# Reading a minibinder's interface with a sigma-70 factor

The target is a sigma-70 factor from Actinomycetes, possibly a single domain of it, from the family that directs bacterial RNA polymerase to promoters. Its site is mostly helical, a stretch of nonpolar side chains bordered by arginines.

Target sequence: MITAPDAFTAVFDAHYTEIHRYLGRRAGLDVAEDLAAETFLIAFRQRKLFDASVGEIRPWLYGIATNLLRRHRRAELRHYRALARTGPPPDDDGHDQRVVDRLTAGVTIARLAELLSRLSTGERDVVLLVAYAGLSYAEVAHALNVAEGTVASRLSRARTKMREALGVEA

Starting binder, 63 residues in three helices: MSRRERRRRLARLAEMADRFLHGSPTGDEIAEFYEAARELDESDDDGSGSLIILAFVIIYIIT

Every structure and outcome here is a computed prediction, and none is measured. Each variant alters the best design so far, and its changes are kept only if it ranks higher. Residues belong to the binder unless marked as the target's.

## 1. What does D18S/L51A/I53E do?

Prediction: It ranks lower than the start, with no reliable pose. In helix 3, L51 lay against target P88 and I109, and I53 against target R25, L128 and Y132. Shrinking one and charging the other probably spoils nonpolar packing. D18, in helix 1, only grazed target T108.

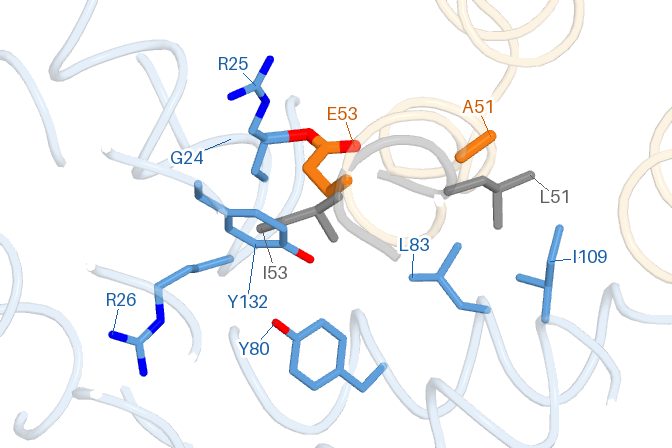
I53E/L51A, old side chains gray and new orange, with target R25, I109 and Y132 in blue. Only one of the repeated predictions is pictured each time, with dashes for its possible hydrogen bonds; the text counts only contacts that most of the models share.

## 2. How does L51F/I53K fare?

Prediction: It comes out far behind, and its placement is uncertain. The same helix 3 positions receive a ring and a positive charge. Lysine may repel target R25, though the phenylalanine could also contribute.

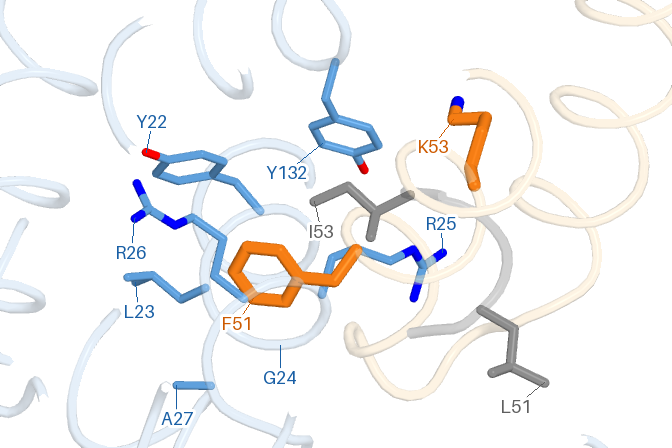
I53K/L51F overlaid on the earlier pose, with target R25, R26 and Y132.

## 3. What about D41V/E42D/I62Q?

Prediction: The predicted loss is large, with no dependable pose. D41, in helix 2, formed a salt bridge with target R25 and a hydrogen bond with target Y132, and valine's side chain can make neither. E42 only brushed target R21, as I62 did target R159 and R163.

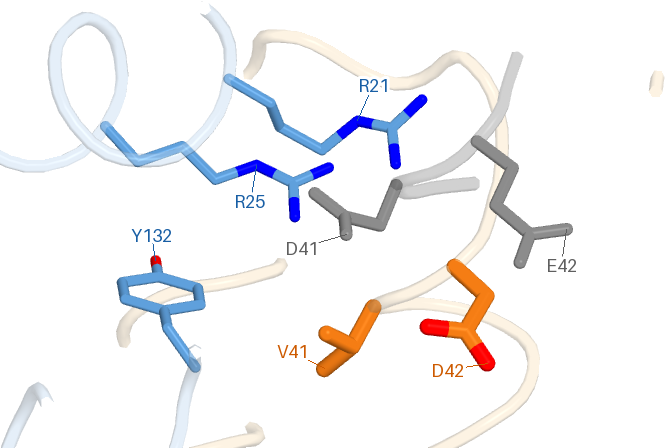
D41V/E42D with target R21, R25 and Y132.

## 4. Where does E42F/I61W rank?

Prediction: It ranks far lower and cannot be placed reliably. Near the end of helix 3, I61 rested on target M162 and R163, where tryptophan may be too bulky. The effect of changing the peripheral E42 cannot be separated out.

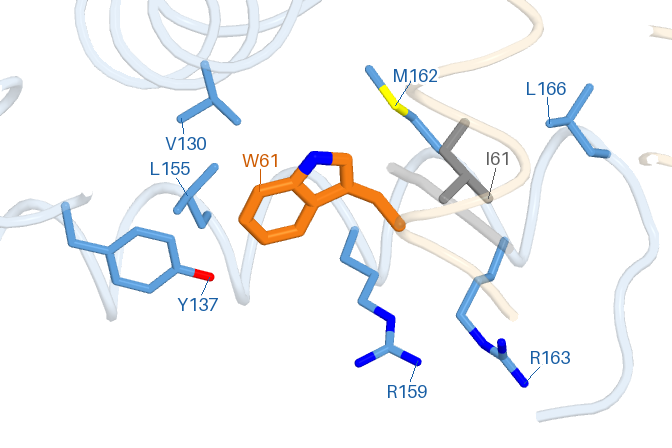
I61W with target R159, M162 and R163.

## 5. What follows from R38F/D41I?

Prediction: The pair is predicted to be very harmful, leaving the pose unresolved. Both changes make helix 2 less polar. R38 hardly met target Y132, so losing the D41 carboxylate beside target R25 seems the likelier cause.

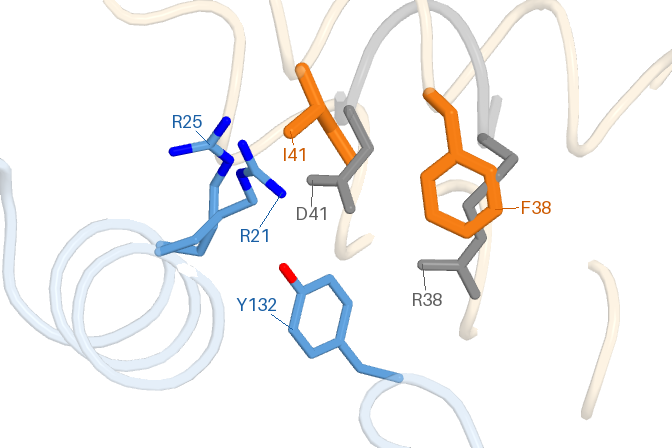
D41I/R38F with target R21, R25 and Y132.

## 6. How does G49W/I58L/I61W compare?

Prediction: It is far inferior by the score, with no trustworthy pose. The G49 backbone hydrogen-bonded to target R25, I58 touched target L112, and I61 met target M162. Tryptophans at both ends of helix 3 may crowd this fit.

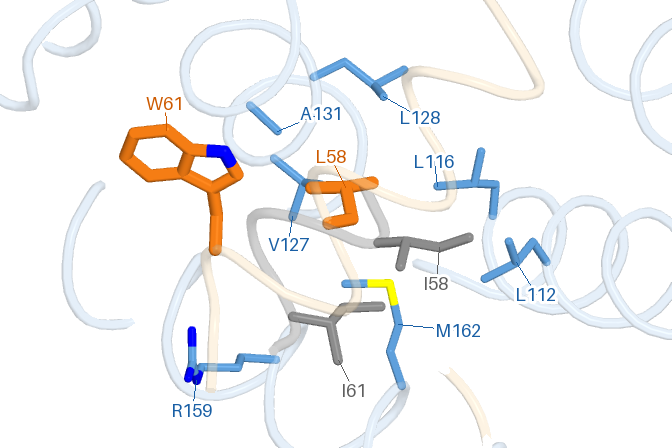
I61W/I58L overlaid on the earlier pose, with target L112, R159 and M162.

## 7. What does F56W/I58M do?

Prediction: It ranks about level and is not kept. W56 retains the contact with target Y132 and M58 that with target L112, suggesting that another ring and another nonpolar chain fit here. Elsewhere, L54 gains target A113, while R7 loses target D91 and D41 loses target R21.

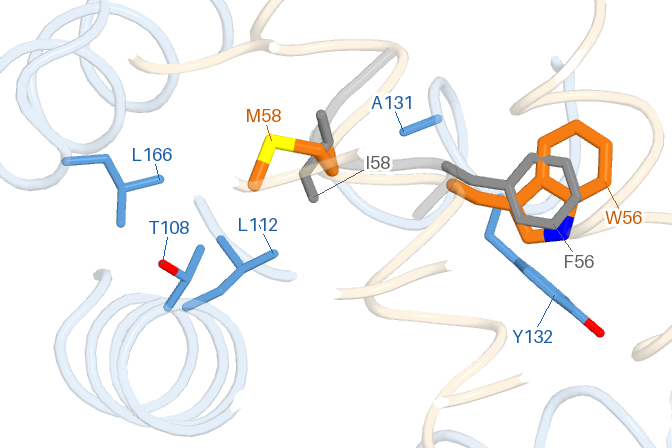
I58M/F56W with target L112 and Y132.

## 8. What happens with R38M/V57L/I58L?

Prediction: It comes out behind, without a settled pose. V57 sat against target V127 and M162, and I58 against target L112. Leucine is also nonpolar, so shape may matter, although R38 loses its charge at the same time.

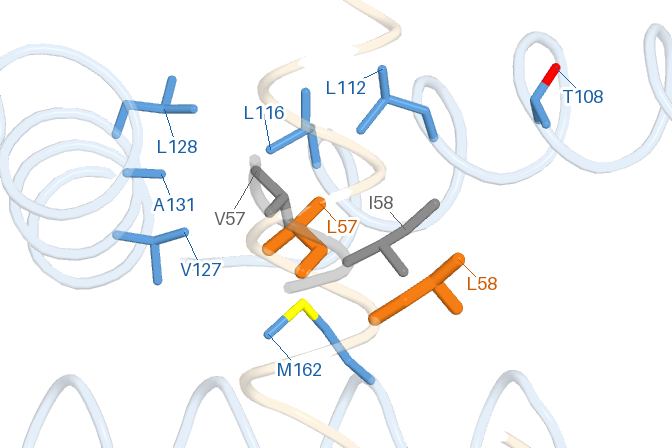
V57L/I58L with target L112, V127 and M162.

## 9. How does D46F/Y60W fare?

Prediction: It is inferior by the score. Loop residue D46 only skimmed target L29, while Y60 in helix 3 lay among target V130, A131, L155 and R159. The new pose is too uncertain to show which change is responsible.

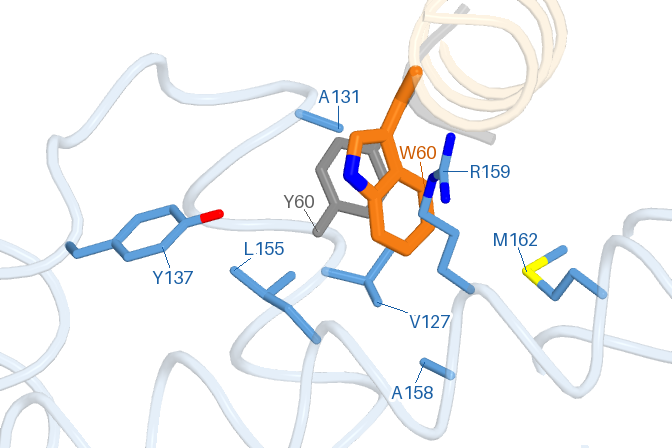
Y60W with target A131, L155 and R159.

## 10. What about L51H/I62L?

Prediction: This is a predicted loss, with doubtful placement. Polar histidine may suit target P88 and I109 less well than L51 did. I62 had only marginal contact, but its change is not isolated.

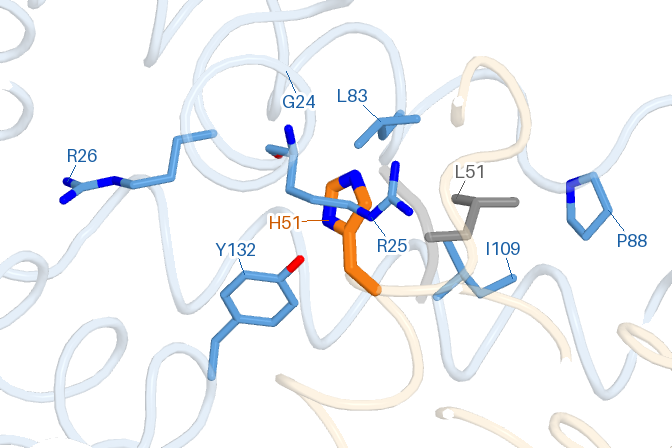
L51H overlaid on the earlier pose, with target L83, P88 and I109.

## 11. Where does R4N/D41W rank?

Prediction: It falls far behind, and no clear pose emerges. R4 in helix 1 paired with target D93, and D41 with target R25. Removing the charges behind those salt bridges plausibly explains the drop.

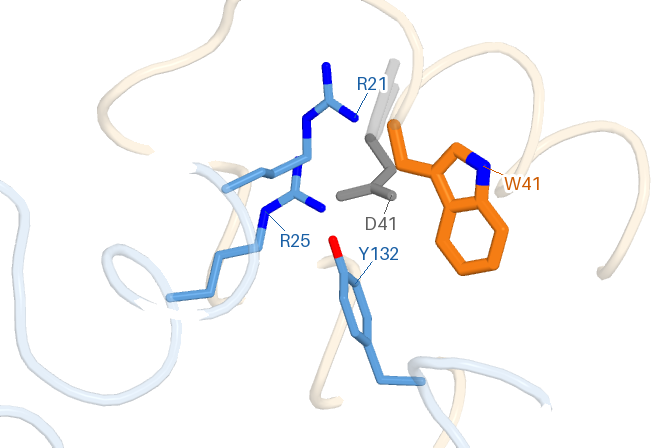
D41W with target R21, R25 and Y132.

## 12. What follows from D41Q/G49Y/Y60W?

Prediction: A large predicted loss follows, with an unreliable pose. D41 and G49 both engaged target R25, so a lost charge and an added ring may disturb the same spot. The part played by enlarging Y60, which lay on target L155, is unclear.

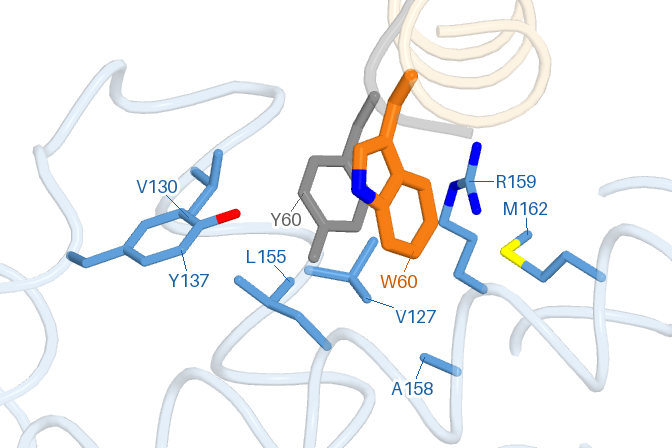
Y60W with target V130, L155 and R159.

## 13. How does S50H/Y60Q compare?

Prediction: It ranks lower, and its new contacts are uncertain. Early in helix 3, S50 hydrogen-bonded to target H79 and touched target L83. Histidine may fit poorly there, while glutamine lacks the ring that Y60 spread over target V130 and L155.

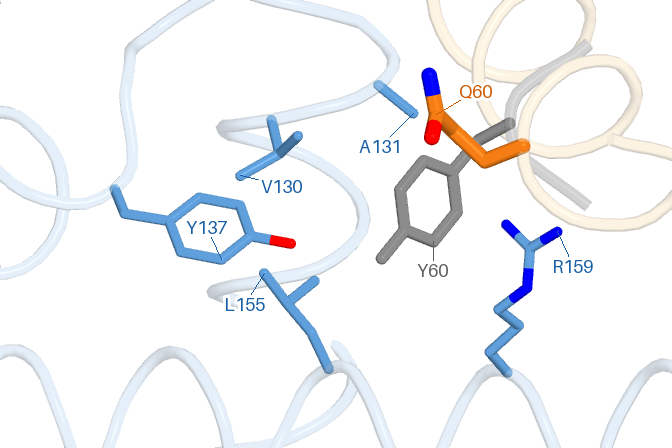
Y60Q overlaid on the earlier pose, with target V130, L155 and R159.

## 14. What does H22F/L51V/F56Y do?

Prediction: It comes out far ahead, and all three changes carry forward. The smaller, still nonpolar V51 meets target L83 instead of target P88 and I109. Y56 keeps a ring against target Y132, and loop position 22 has no steady contact before or after.

In helix 1, A17 gains target T108 and D18 gains target G106, though R6 nears the like-charged target R25. R7 loses target D91, and S50 its hydrogen bond to target H79. The binder may be seated better overall, but no single change can be credited.

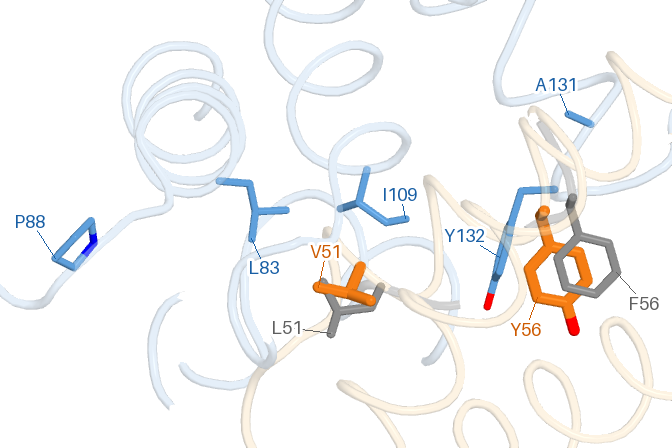
L51V/F56Y with target L83, P88, I109 and Y132.

## 15. What happens with S50P/Y60W?

Prediction: The pair is predicted to be helpful and is kept. P50 rests on target H79 and Y80, where serine met target Y80 and L83, and proline often suits a helix's first turn. W60 keeps the tyrosine's contacts and adds target V127, while V57 loses target V127 and L112. Y60W also appears in two losing variants, so its value may depend on the surrounding sequence.

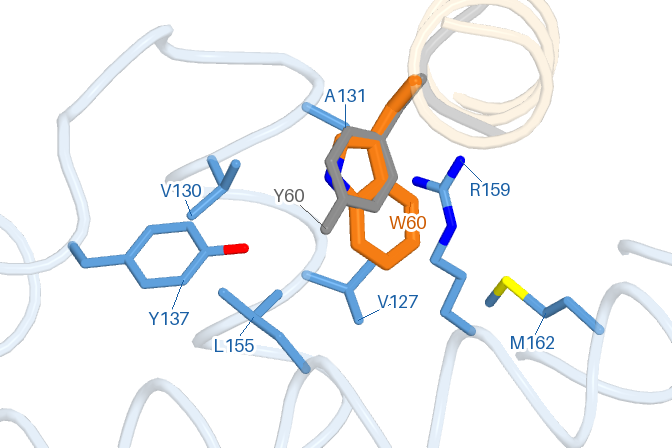
Y60W with target V127, V130, L155 and R159.

## 16. How does L21Y/I58N fare?

Prediction: It ranks far below the best design so far. Loop position 21 still touches target L166. N58 keeps target L112 but loses target T108, while I61 loses target L112 and L54 gains target L116. A polar amide against leucine is probably costly, though the larger Y21 may contribute.

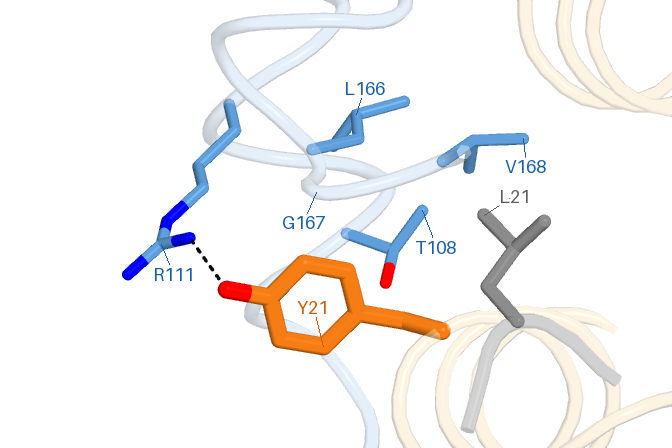
L21Y with target T108, R111 and L166.

## 17. What about D44A/L54V?

Prediction: It is superior by the score, and both changes stay. In helix 3, V54 holds the same partners as leucine, target I109, L112 and A113. Its neighbour I53 gains target Y80 and Y132 and loses target R26, perhaps because the helix settles differently. Loop position 44 has no steady contact either way, but could act indirectly.

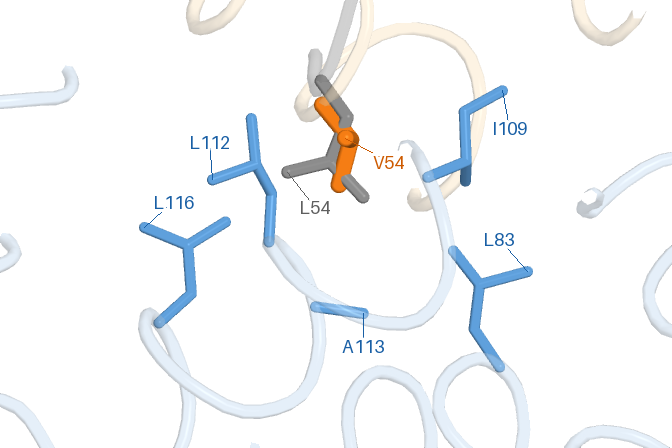
L54V with target I109, L112 and A113.

## The resulting design

Variant 17 is the overall best, ranking far above the start and carrying H22F/D44A/S50P/L51V/L54V/F56Y/Y60W. In its confidently predicted interface, F22 now touches target L166 and G167.

Final sequence: MSRRERRRRLARLAEMADRFLFGSPTGDEIAEFYEAARELDESADDGSGPVIIVAYVIIWIIT

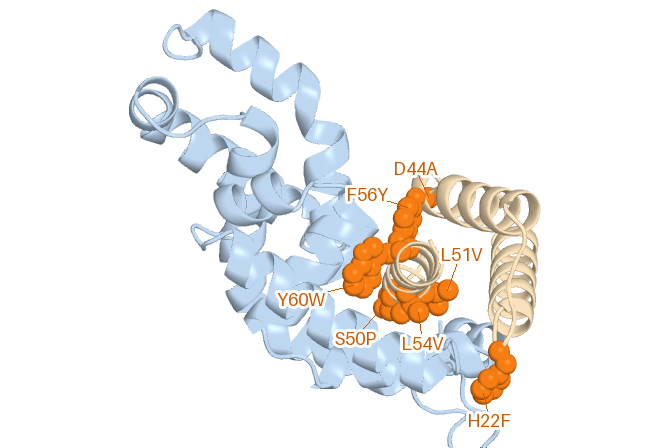
The final complex, target pale blue and binder pale orange, with changed side chains as orange spheres.

## What this target wants

The predictions favor a largely nonpolar helix 3. It has compact P50, V51 and V54 near its start, aliphatic I53, V57, I58 and I61 along the site, a ring at 56 against target Y132, and a large aromatic at 60 against target V127, V130 and L155. Beside it, they favor aspartate at 41, paired with target R25 and Y132. Every variant replacing that residue ranks far lower.

They disfavor charge at 53, polar side chains at 51 and 58, glutamine at 60, and bulky rings at 49 and 61. Because every variant combines changes, each of these preferences remains an inference.